# Shaping an antibody against a Sporosarcina I9 protein

The target, a protease inhibitor I9 family protein from Sporosarcina: MKPRITIGSEVDIHTLEFVQVIIEFSTPPAHILMRTSQNISVEEGNERVQKSYEDFQKELSILLKEEGYSYTILHRYTASLNGVAMELQGIAIQQLLSSQVIQGIYPNREMRIPEKPLM

The starting antibody Fv: VH: EVQLVESGAEVKKPGSSVKVSCKASGDTFSLGSLSWVRQAPGQGLEWMGGIFAKLGSTNYAQKFQGRVTITADESTSTAYMELSSLRSEDTAVYYCARQPKYDPSESGGPFGLGVWGQGTTVTVSS VL: QSALTQPASVSGSLGQSVTISCTGSSSDVGGLGFVSWYQQHPGKAPNLMIYDTNRASGVSNRFSGSKSGNTASLTISGLQAEDEADYYCSSYGFNLSYVFGGGTKLTVL

Structure prediction before any mutation:
Amino acid sequence: MKPRITIGSEVDIHTLEFVQVIIEFSTPPAHILMRTSQNISVEEGNERVQKSYEDFQKELSILLKEEGYSYTILHRYTASLNGVAMELQGIAIQQLLSSQVIQGIYPNREMRIPEKPLM
Amino acid sequence: EVQLVESGAEVKKPGSSVKVSCKASGDTFSLGSLSWVRQAPGQGLEWMGGIFAKLGSTNYAQKFQGRVTITADESTSTAYMELSSLRSEDTAVYYCARQPKYDPSESGGPFGLGVWGQGTTVTVSS
Amino acid sequence: QSALTQPASVSGSLGQSVTISCTGSSSDVGGLGFVSWYQQHPGKAPNLMIYDTNRASGVSNRFSGSKSGNTASLTISGLQAEDEADYYCSSYGFNLSYVFGGGTKLTVL
Repeated sequence: MKPRITIGSEVDIHTLEFVQVIIEFSTPPAHILMRTSQNISVEEGNERVQKSYEDFQKELSILLKEEGYSYTILHRYTASLNGVAMELQGIAIQQLLSSQVIQGIYPNREMRIPEKPLM
Repeated sequence: EVQLVESGAEVKKPGSSVKVSCKASGDTFSLGSLSWVRQAPGQGLEWMGGIFAKLGSTNYAQKFQGRVTITADESTSTAYMELSSLRSEDTAVYYCARQPKYDPSESGGPFGLGVWGQGTTVTVSS
Repeated sequence: QSALTQPASVSGSLGQSVTISCTGSSSDVGGLGFVSWYQQHPGKAPNLMIYDTNRASGVSNRFSGSKSGNTASLTISGLQAEDEADYYCSSYGFNLSYVFGGGTKLTVL
């Protein structure tokens, strides 16, 4: 049984409008992997992080592109989290619930708030 | 356009198993997100489970967990549903159905079962 | 439970409107689930009419879907003889599972 994906309560999965989200991958950043996994090198950590992104891109093709949904990867994060900032229609987010790479989907608050947040 | 064609009618004895196939055909051969739904005579629709073949992801209704196995072969664009330990109350029409692809030129998005097979009648008699 | 409750039958006269209800939990119907409606004529496979609150491709604008609280509704206006059929609601949710209501037989008088 694969883990359930967390979706932040403010993410609108019914809208036809494009929304911006933060996608957090189940694979942690390399520095976390090195502290929590048995004796992996920085090179092995980076390879696992890179593979998670490649697996994610394959999943996006299967779940979104081939099913007729558009998306844009806006940023890639590898430091404080392993994941991406991404833009897609709210209705497309439910397609991602079948993902084996994604751990969580959260609103991109900087892009959703008219005034700049403290971040 | 995707069409779903199911295998022919089956007559089975209690305690045996049945395996129904569902082949996708048309311009694009993709199973996508495909479900199995049954309907006993005079009764309502009952979801049994589903598969997203390219991900290898399956999900089963609690009622059928342990008796149903759903598989797919993307190379032949065919899904299968096998129901074991058959009883007379398993007499029903078995449908395969899939979520249609999203078409952004149309209003709204698809989350229903928009493409259905013709149904396979399975009769379980003693 | 997560079951969807529909009336067993509804009726209406030619040219009138009828509404079929589908009541469930907040997770199945409220803001979280995706409710769809199907029409089924005798001996035929179901036909998707409404997904969420939108008409499926090719469905007459006489059919409309709505949702309020934990109740989804299918409204058929300008009732015609061919609308006589069984109607099912369903919900698709975060657990990647569907659930169907018990069905409603629509009789056109």

The target site includes a helical stretch carrying I62, L63, E66 and E67, another carrying I91, Q94, L97 and S98, the strand residue Q89, and loop residues such as H14, Y69 and Q100. Antibody residues are always marked heavy or light, and unmarked residues belong to the target. Numbering runs sequentially along each chain. Every structure and binding effect here is computed rather than measured.

## The CDR-H3 and CDR-L1 loops

What does heavy F111Y + light L32S do to the starting design?

It is expected to hurt, so the start remains the running best. Heavy Y111 keeps the phenylalanine's packing against I91 and Q94 and adds a hydrogen bond to the I91 backbone, while light position 32 only grazes the target either way. The new bond may not repay the cost of burying a hydroxyl, but neither substitution is tested alone.

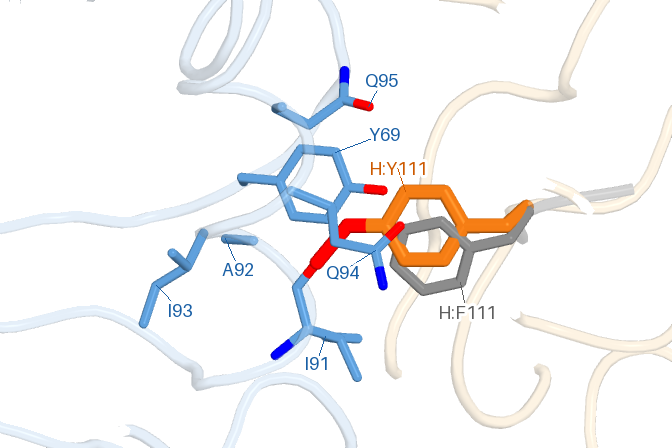
Heavy F111Y near I91 and Q94, with the old side chain gray, the new one orange and target residues blue. Throughout, dashed lines are the polar contacts of just the one model drawn; the text follows the consensus of the predictions, so the two can differ.

How does heavy Y102L + light G31N + light F34Y fare?

It brings a large predicted loss and is dropped. No reliable complex emerges. Originally, heavy Y102 pairs backbones with E67, lies against G68, Y69, Q89 and I91, and hydrogen-bonds to Q89. Leucine lacks both its ring and its hydroxyl, a plausible cost, although both light substitutions also alter residues touching H14.

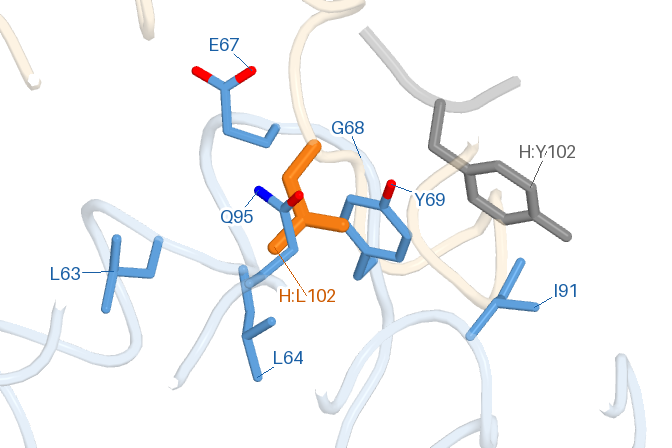
Heavy Y102L laid onto the earlier pose, near E67, G68, Y69 and I91.

What about heavy P100L + heavy S105D?

The pair is predicted to boost binding and becomes the running best. Neither CDR-H3 position holds a lasting target contact before or after, so the effect may come through loop shape. Elsewhere, heavy F52 reaches E67 and heavy S57 hydrogen-bonds to the S98 backbone, while light F34 leaves I13 and Q94 and light D52 loses its bond to H14.

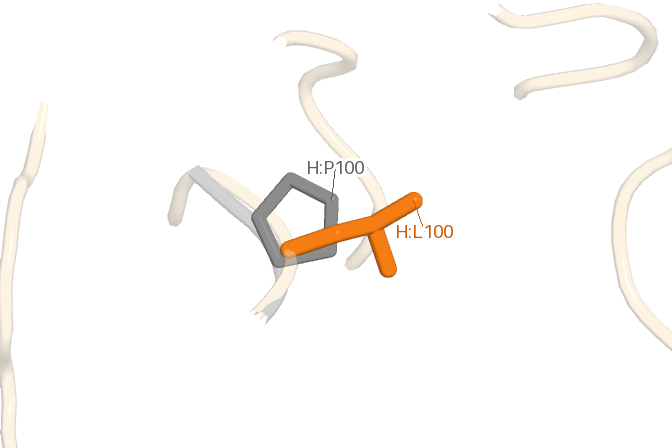
Heavy P100L, with no target residue near enough to draw.

## The CDR-H2 loop and its neighbors

What happens with heavy L55V + heavy S57T?

The calculation strongly disfavors it, and it is set aside. The shorter heavy V55 keeps L63 but gives up I62, while heavy T57 retains the serine's hold on S98 and adds a hydrogen bond to Q100. Reduced hydrophobic cover of I62 may outweigh that bond in this design.

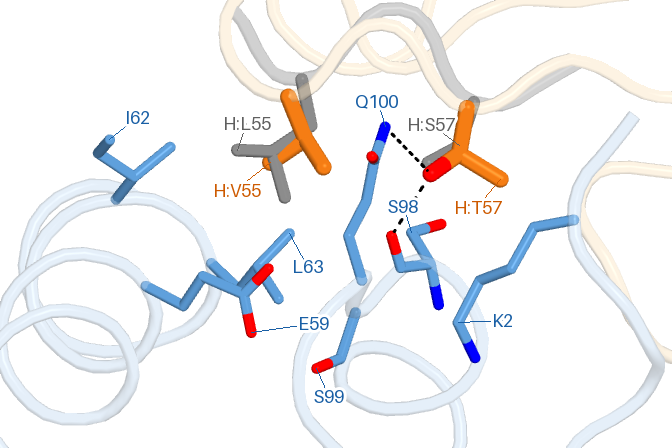
Heavy L55V + heavy S57T beside I62, L63, S98 and Q100.

Does heavy Y102L + heavy S107P + heavy G108L help or hurt?

It is expected to hurt badly and is not kept. Its placement on the target is uncertain. Heavy S107 and heavy G108 have little or no contact beforehand, so suspicion again falls on removing the tyrosine, though a leucine in place of glycine could also strain the loop.

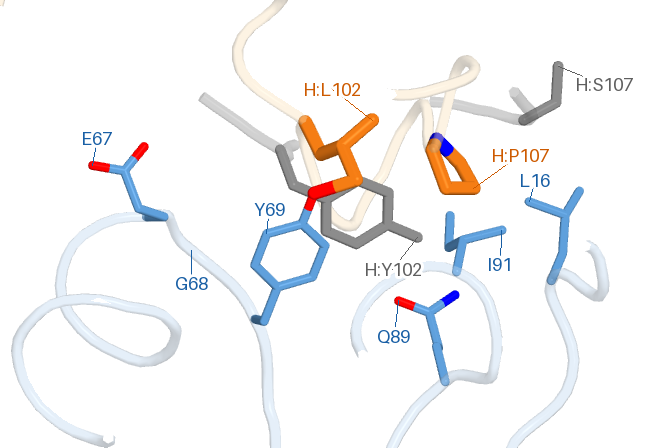
Heavy Y102L + heavy S107P with L16, E67, Y69 and Q89.

Where does heavy F52L + heavy S107Y lead?

To a large predicted loss, leaving the running best unchanged. There is no dependable model of this complex. The ring of heavy F52 spans I62, L63 and E67, a surface leucine may cover poorly, but the added bulk at heavy position 107 could contribute too.

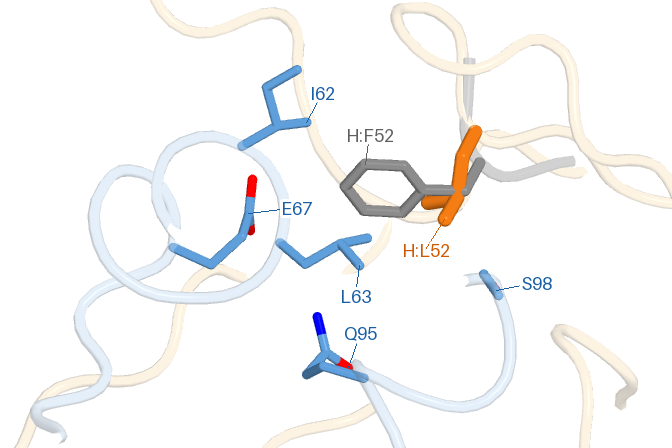
Heavy F52L facing I62, L63 and E67.

And heavy F52Y + heavy K101R + heavy G108Y?

This design is predicted to diminish binding sharply and is discarded. Heavy Y52 hydrogen-bonds to E67 and the I62 backbone, heavy R101 bonds to the E66 backbone, and heavy Y108 finds no stable partner. Meanwhile heavy S57 loses S98, and the light chain's bonds to H14 rearrange. New hydrogen bonds need not improve a prediction when existing ones give way.

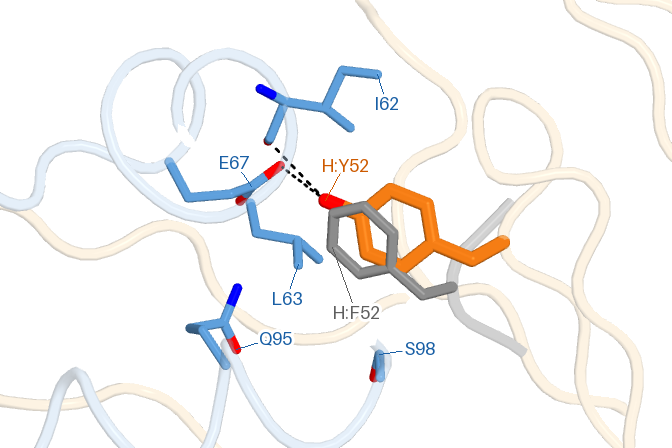
Heavy F52Y among I62, L63, E67 and S98.

## Around target E67, I91 and H14

What comes of heavy K101R + light G93I?

Predicted binding is about the same, so the running best stays. The arginine rests against E67 as the lysine does and again reaches the E66 backbone. Light I93, in CDR-L3, only brushes Q94. Light N95 gains contact with L97 while light L32 loses H14, so gains and losses may cancel.

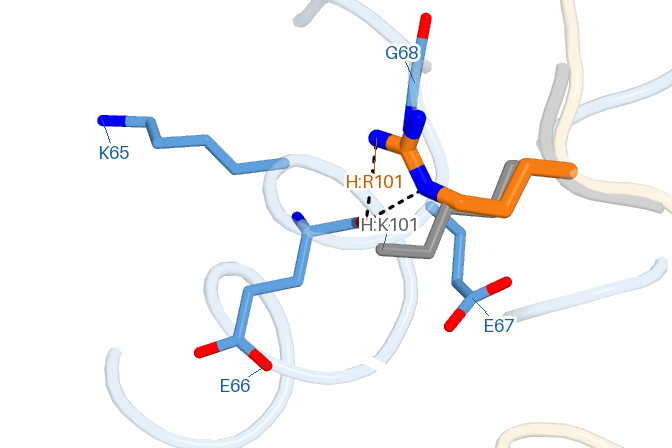
Heavy K101R alongside E66 and E67.

How does the calculation treat heavy S107F + heavy P110L?

The pair is strongly disfavored and left behind. No trustworthy arrangement is found, and the old contacts explain little: heavy P110 merely skims Y69 and I91, and heavy S107 has no regular partner. The proline's rigidity may help organize CDR-H3.

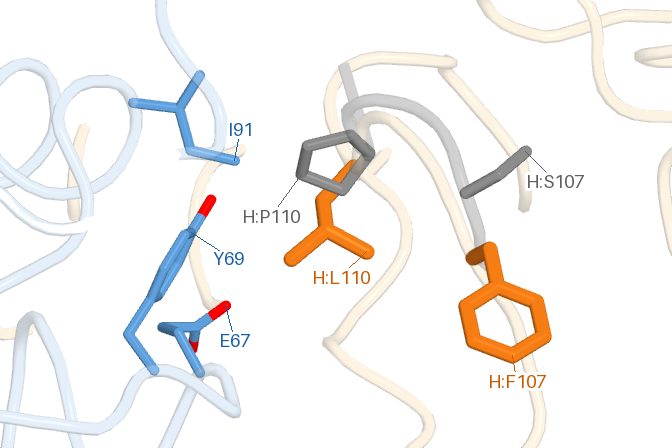
Heavy S107F + heavy P110L laid onto the earlier pose, with E67, Y69 and I91.

What is the effect of heavy F111L + light F34Q?

A large predicted loss, and neither substitution is retained. In the running best, heavy F111 lies against I91 and Q94, and light F34 against H14 and I91. Afterward the leucine scarcely reaches Q94 and the glutamine makes no lasting contact. This patch appears to suit broad aromatic side chains, though the two effects cannot be separated.

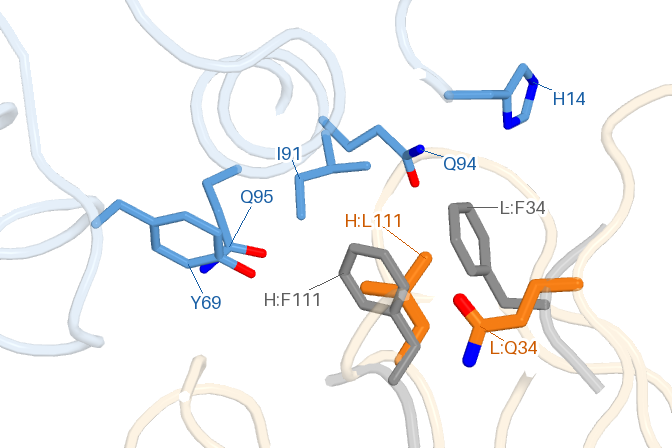
Heavy F111L + light F34Q around H14, I91 and Q94.

## The target S98 edge and the flanking loops

What does heavy L55F + heavy S107G do?

It is expected to hurt considerably and is rejected. Heavy F55 touches E59 as well as I62 and L63, but the leucine's backbone hydrogen bond to Q100 disappears. Heavy S57 also loses S98, and light F94 loses L97. With heavy position 107 still out of contact, the larger ring may be pushing this edge apart.

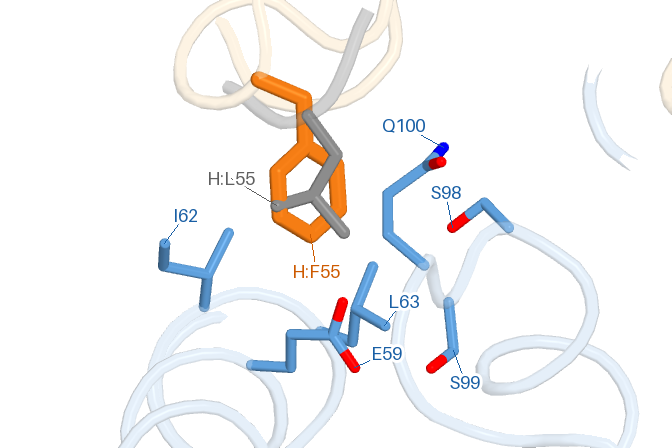
Heavy L55F next to E59, I62, L63 and Q100.

How about heavy S57T + light G33L + light F94L?

The calculation favors it, and all three substitutions carry forward. Heavy T57 preserves the contacts with S98. Light L33 gives CDR-L1 a new side chain against H14, as light L32 lets go of it, and light L94 keeps L97 while adding Q94. The leucines may fit these surfaces better, although no substitution can take sole credit.

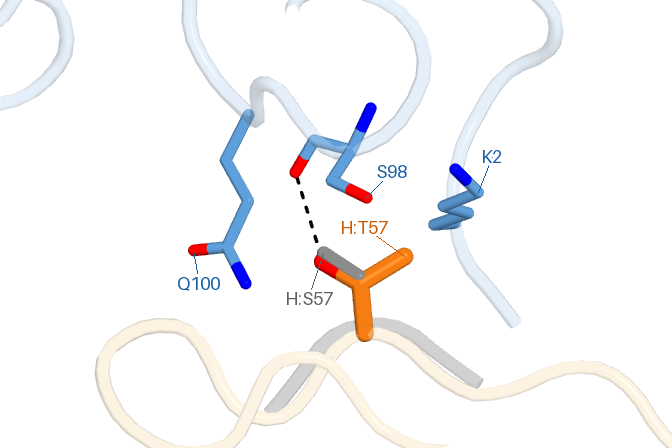
Heavy S57T near S98 and Q100.

## The heavy loops along the target helices

What follows from heavy K54L + heavy Y102T + heavy F111Y?

The design is predicted to diminish binding greatly and is not adopted. The modelled antibody shifts to another surface, with heavy L54 on I22 and Y77, heavy T102 on A79 and S80, and heavy Y111 on H31 and I32. Losing the heavy Y102 network together with the salt bridge from heavy K54 to E66 may leave too little to specify the original site.

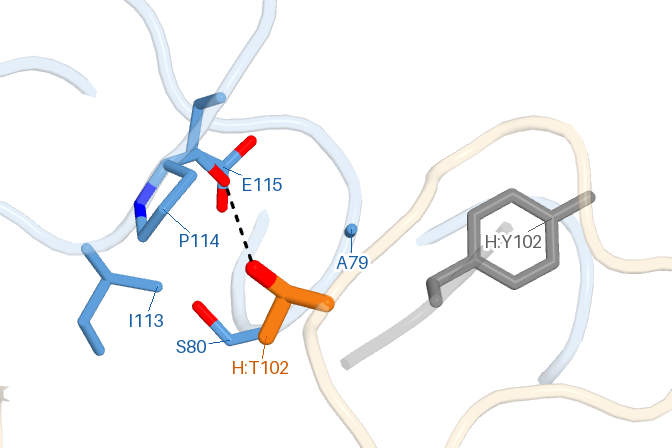
Heavy Y102T near A79 and S80, with the old antibody laid onto the new pose.

Does heavy S107P + heavy G109A change the prediction?

It gives a predicted gain and becomes the running best. Both original residues only graze L16. Now the methyl group of heavy A109 sits against hydrophobic I91, and light L94 picks up I13. Heavy P107 has no persistent contact, but both substitutions restrict the backbone and may steady CDR-H3.

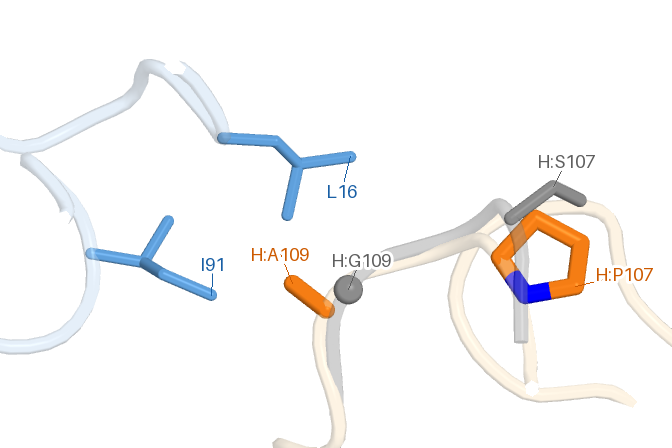
Heavy S107P + heavy G109A with L16 and I91.

What is the result of heavy K54G + heavy R98A + light F34S?

It is heavily disfavored by the calculation and dropped. The complex cannot be modelled with confidence. The design removes the lysine paired with E66, the arginine paired with E67 in the starting design, and the ring against H14 and I91. Lost charge pairing and lost packing could both matter.

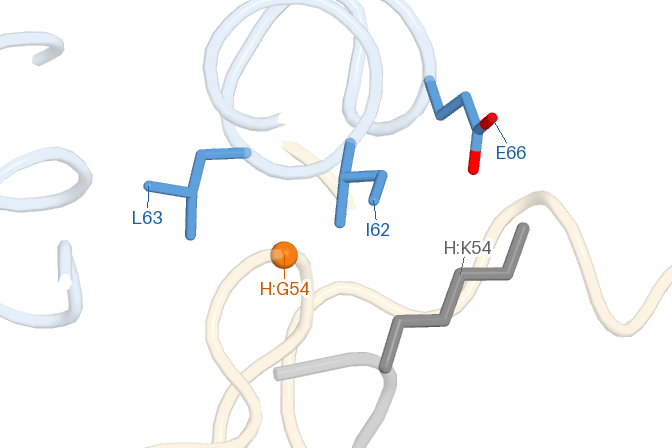
Heavy K54G laid onto the earlier pose, beside I62, L63 and E66.

And what of heavy K54G + heavy L55V + heavy Q99K?

It is expected to help and takes over as the running best. Heavy G54 gives up the E66 salt bridge, but heavy K99 forms one with E67, where the glutamine only brushes Q95. Heavy V55 touches both I62 and L63 this time, despite losing E59 and Q100. Heavy T57 now bonds to Q100, and light F34 regains Q94. Heavy K54G and heavy L55V each appear in a disfavored design too, so their company seems to matter, perhaps including the relocated positive charge.

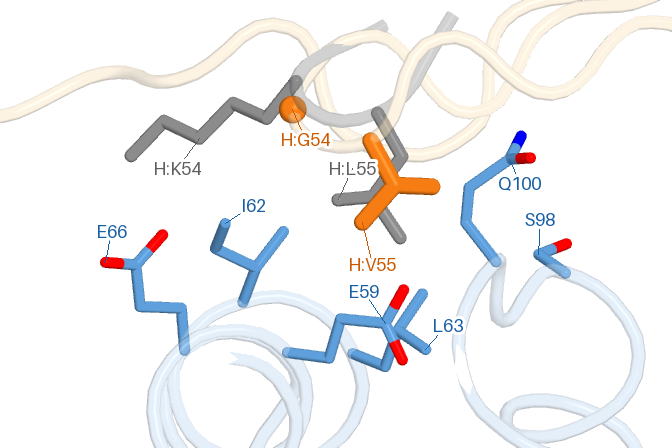
Heavy K54G + heavy L55V near I62, L63, E66 and Q100.

## The whole interface

The best design overall combines heavy K54G + L55V + S57T + Q99K + P100L + S105D + S107P + G109A with light G33L + F94L. It shows a large predicted gain over the start, and its interface is modelled with confidence.

Its sequence: VH: EVQLVESGAEVKKPGSSVKVSCKASGDTFSLGSLSWVRQAPGQGLEWMGGIFAGVGTTNYAQKFQGRVTITADESTSTAYMELSSLRSEDTAVYYCARKLKYDPDEPGAPFGLGVWGQGTTVTVSS VL: QSALTQPASVSGSLGQSVTISCTGSSSDVGGLLFVSWYQQHPGKAPNLMIYDTNRASGVSNRFSGSKSGNTASLTISGLQAEDEADYYCSSYGLNLSYVFGGGTKLTVL

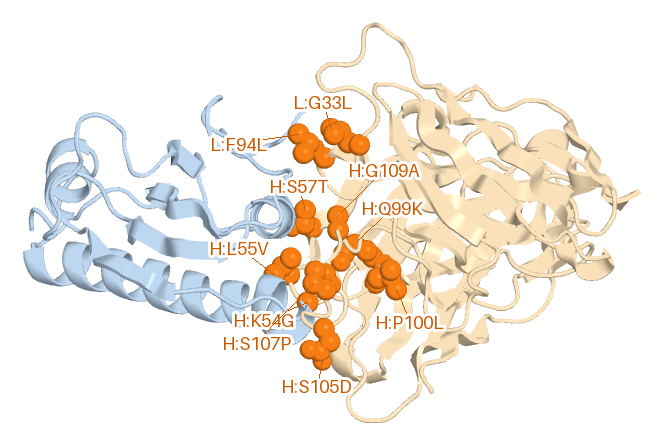
The final complex, with the target pale blue, the antibody pale orange and side chains that differ from the start as orange spheres.

What does this target want from a binder?

The predictions favor an aromatic core: heavy Y102 across E67 to Y69, Q89 and I91, heavy F52 on I62 and L63, heavy F111 on Q94, and light F34 on H14, I91 and Q94. They also favor positive charge near acidic E66 and E67, supplied here by heavy K99 and heavy K101.

Around that core, the favored design uses modest nonpolar side chains: heavy V55 on I62 and L63, heavy A109 on I91, light L33 on H14 and light L94 on L97. A small hydroxyl side chain at heavy position 57 serves S98 and Q100, and CDR-H3 positions without direct contacts can matter too.

The calculations argue against replacing the core aromatics, since every design that does so fares worse, even with tyrosine for phenylalanine. They also caution against a bulky ring at heavy position 55, removing heavy P110, and judging a design by its new hydrogen bonds alone. Because all substitutions come in groups, these preferences for single positions remain inferences.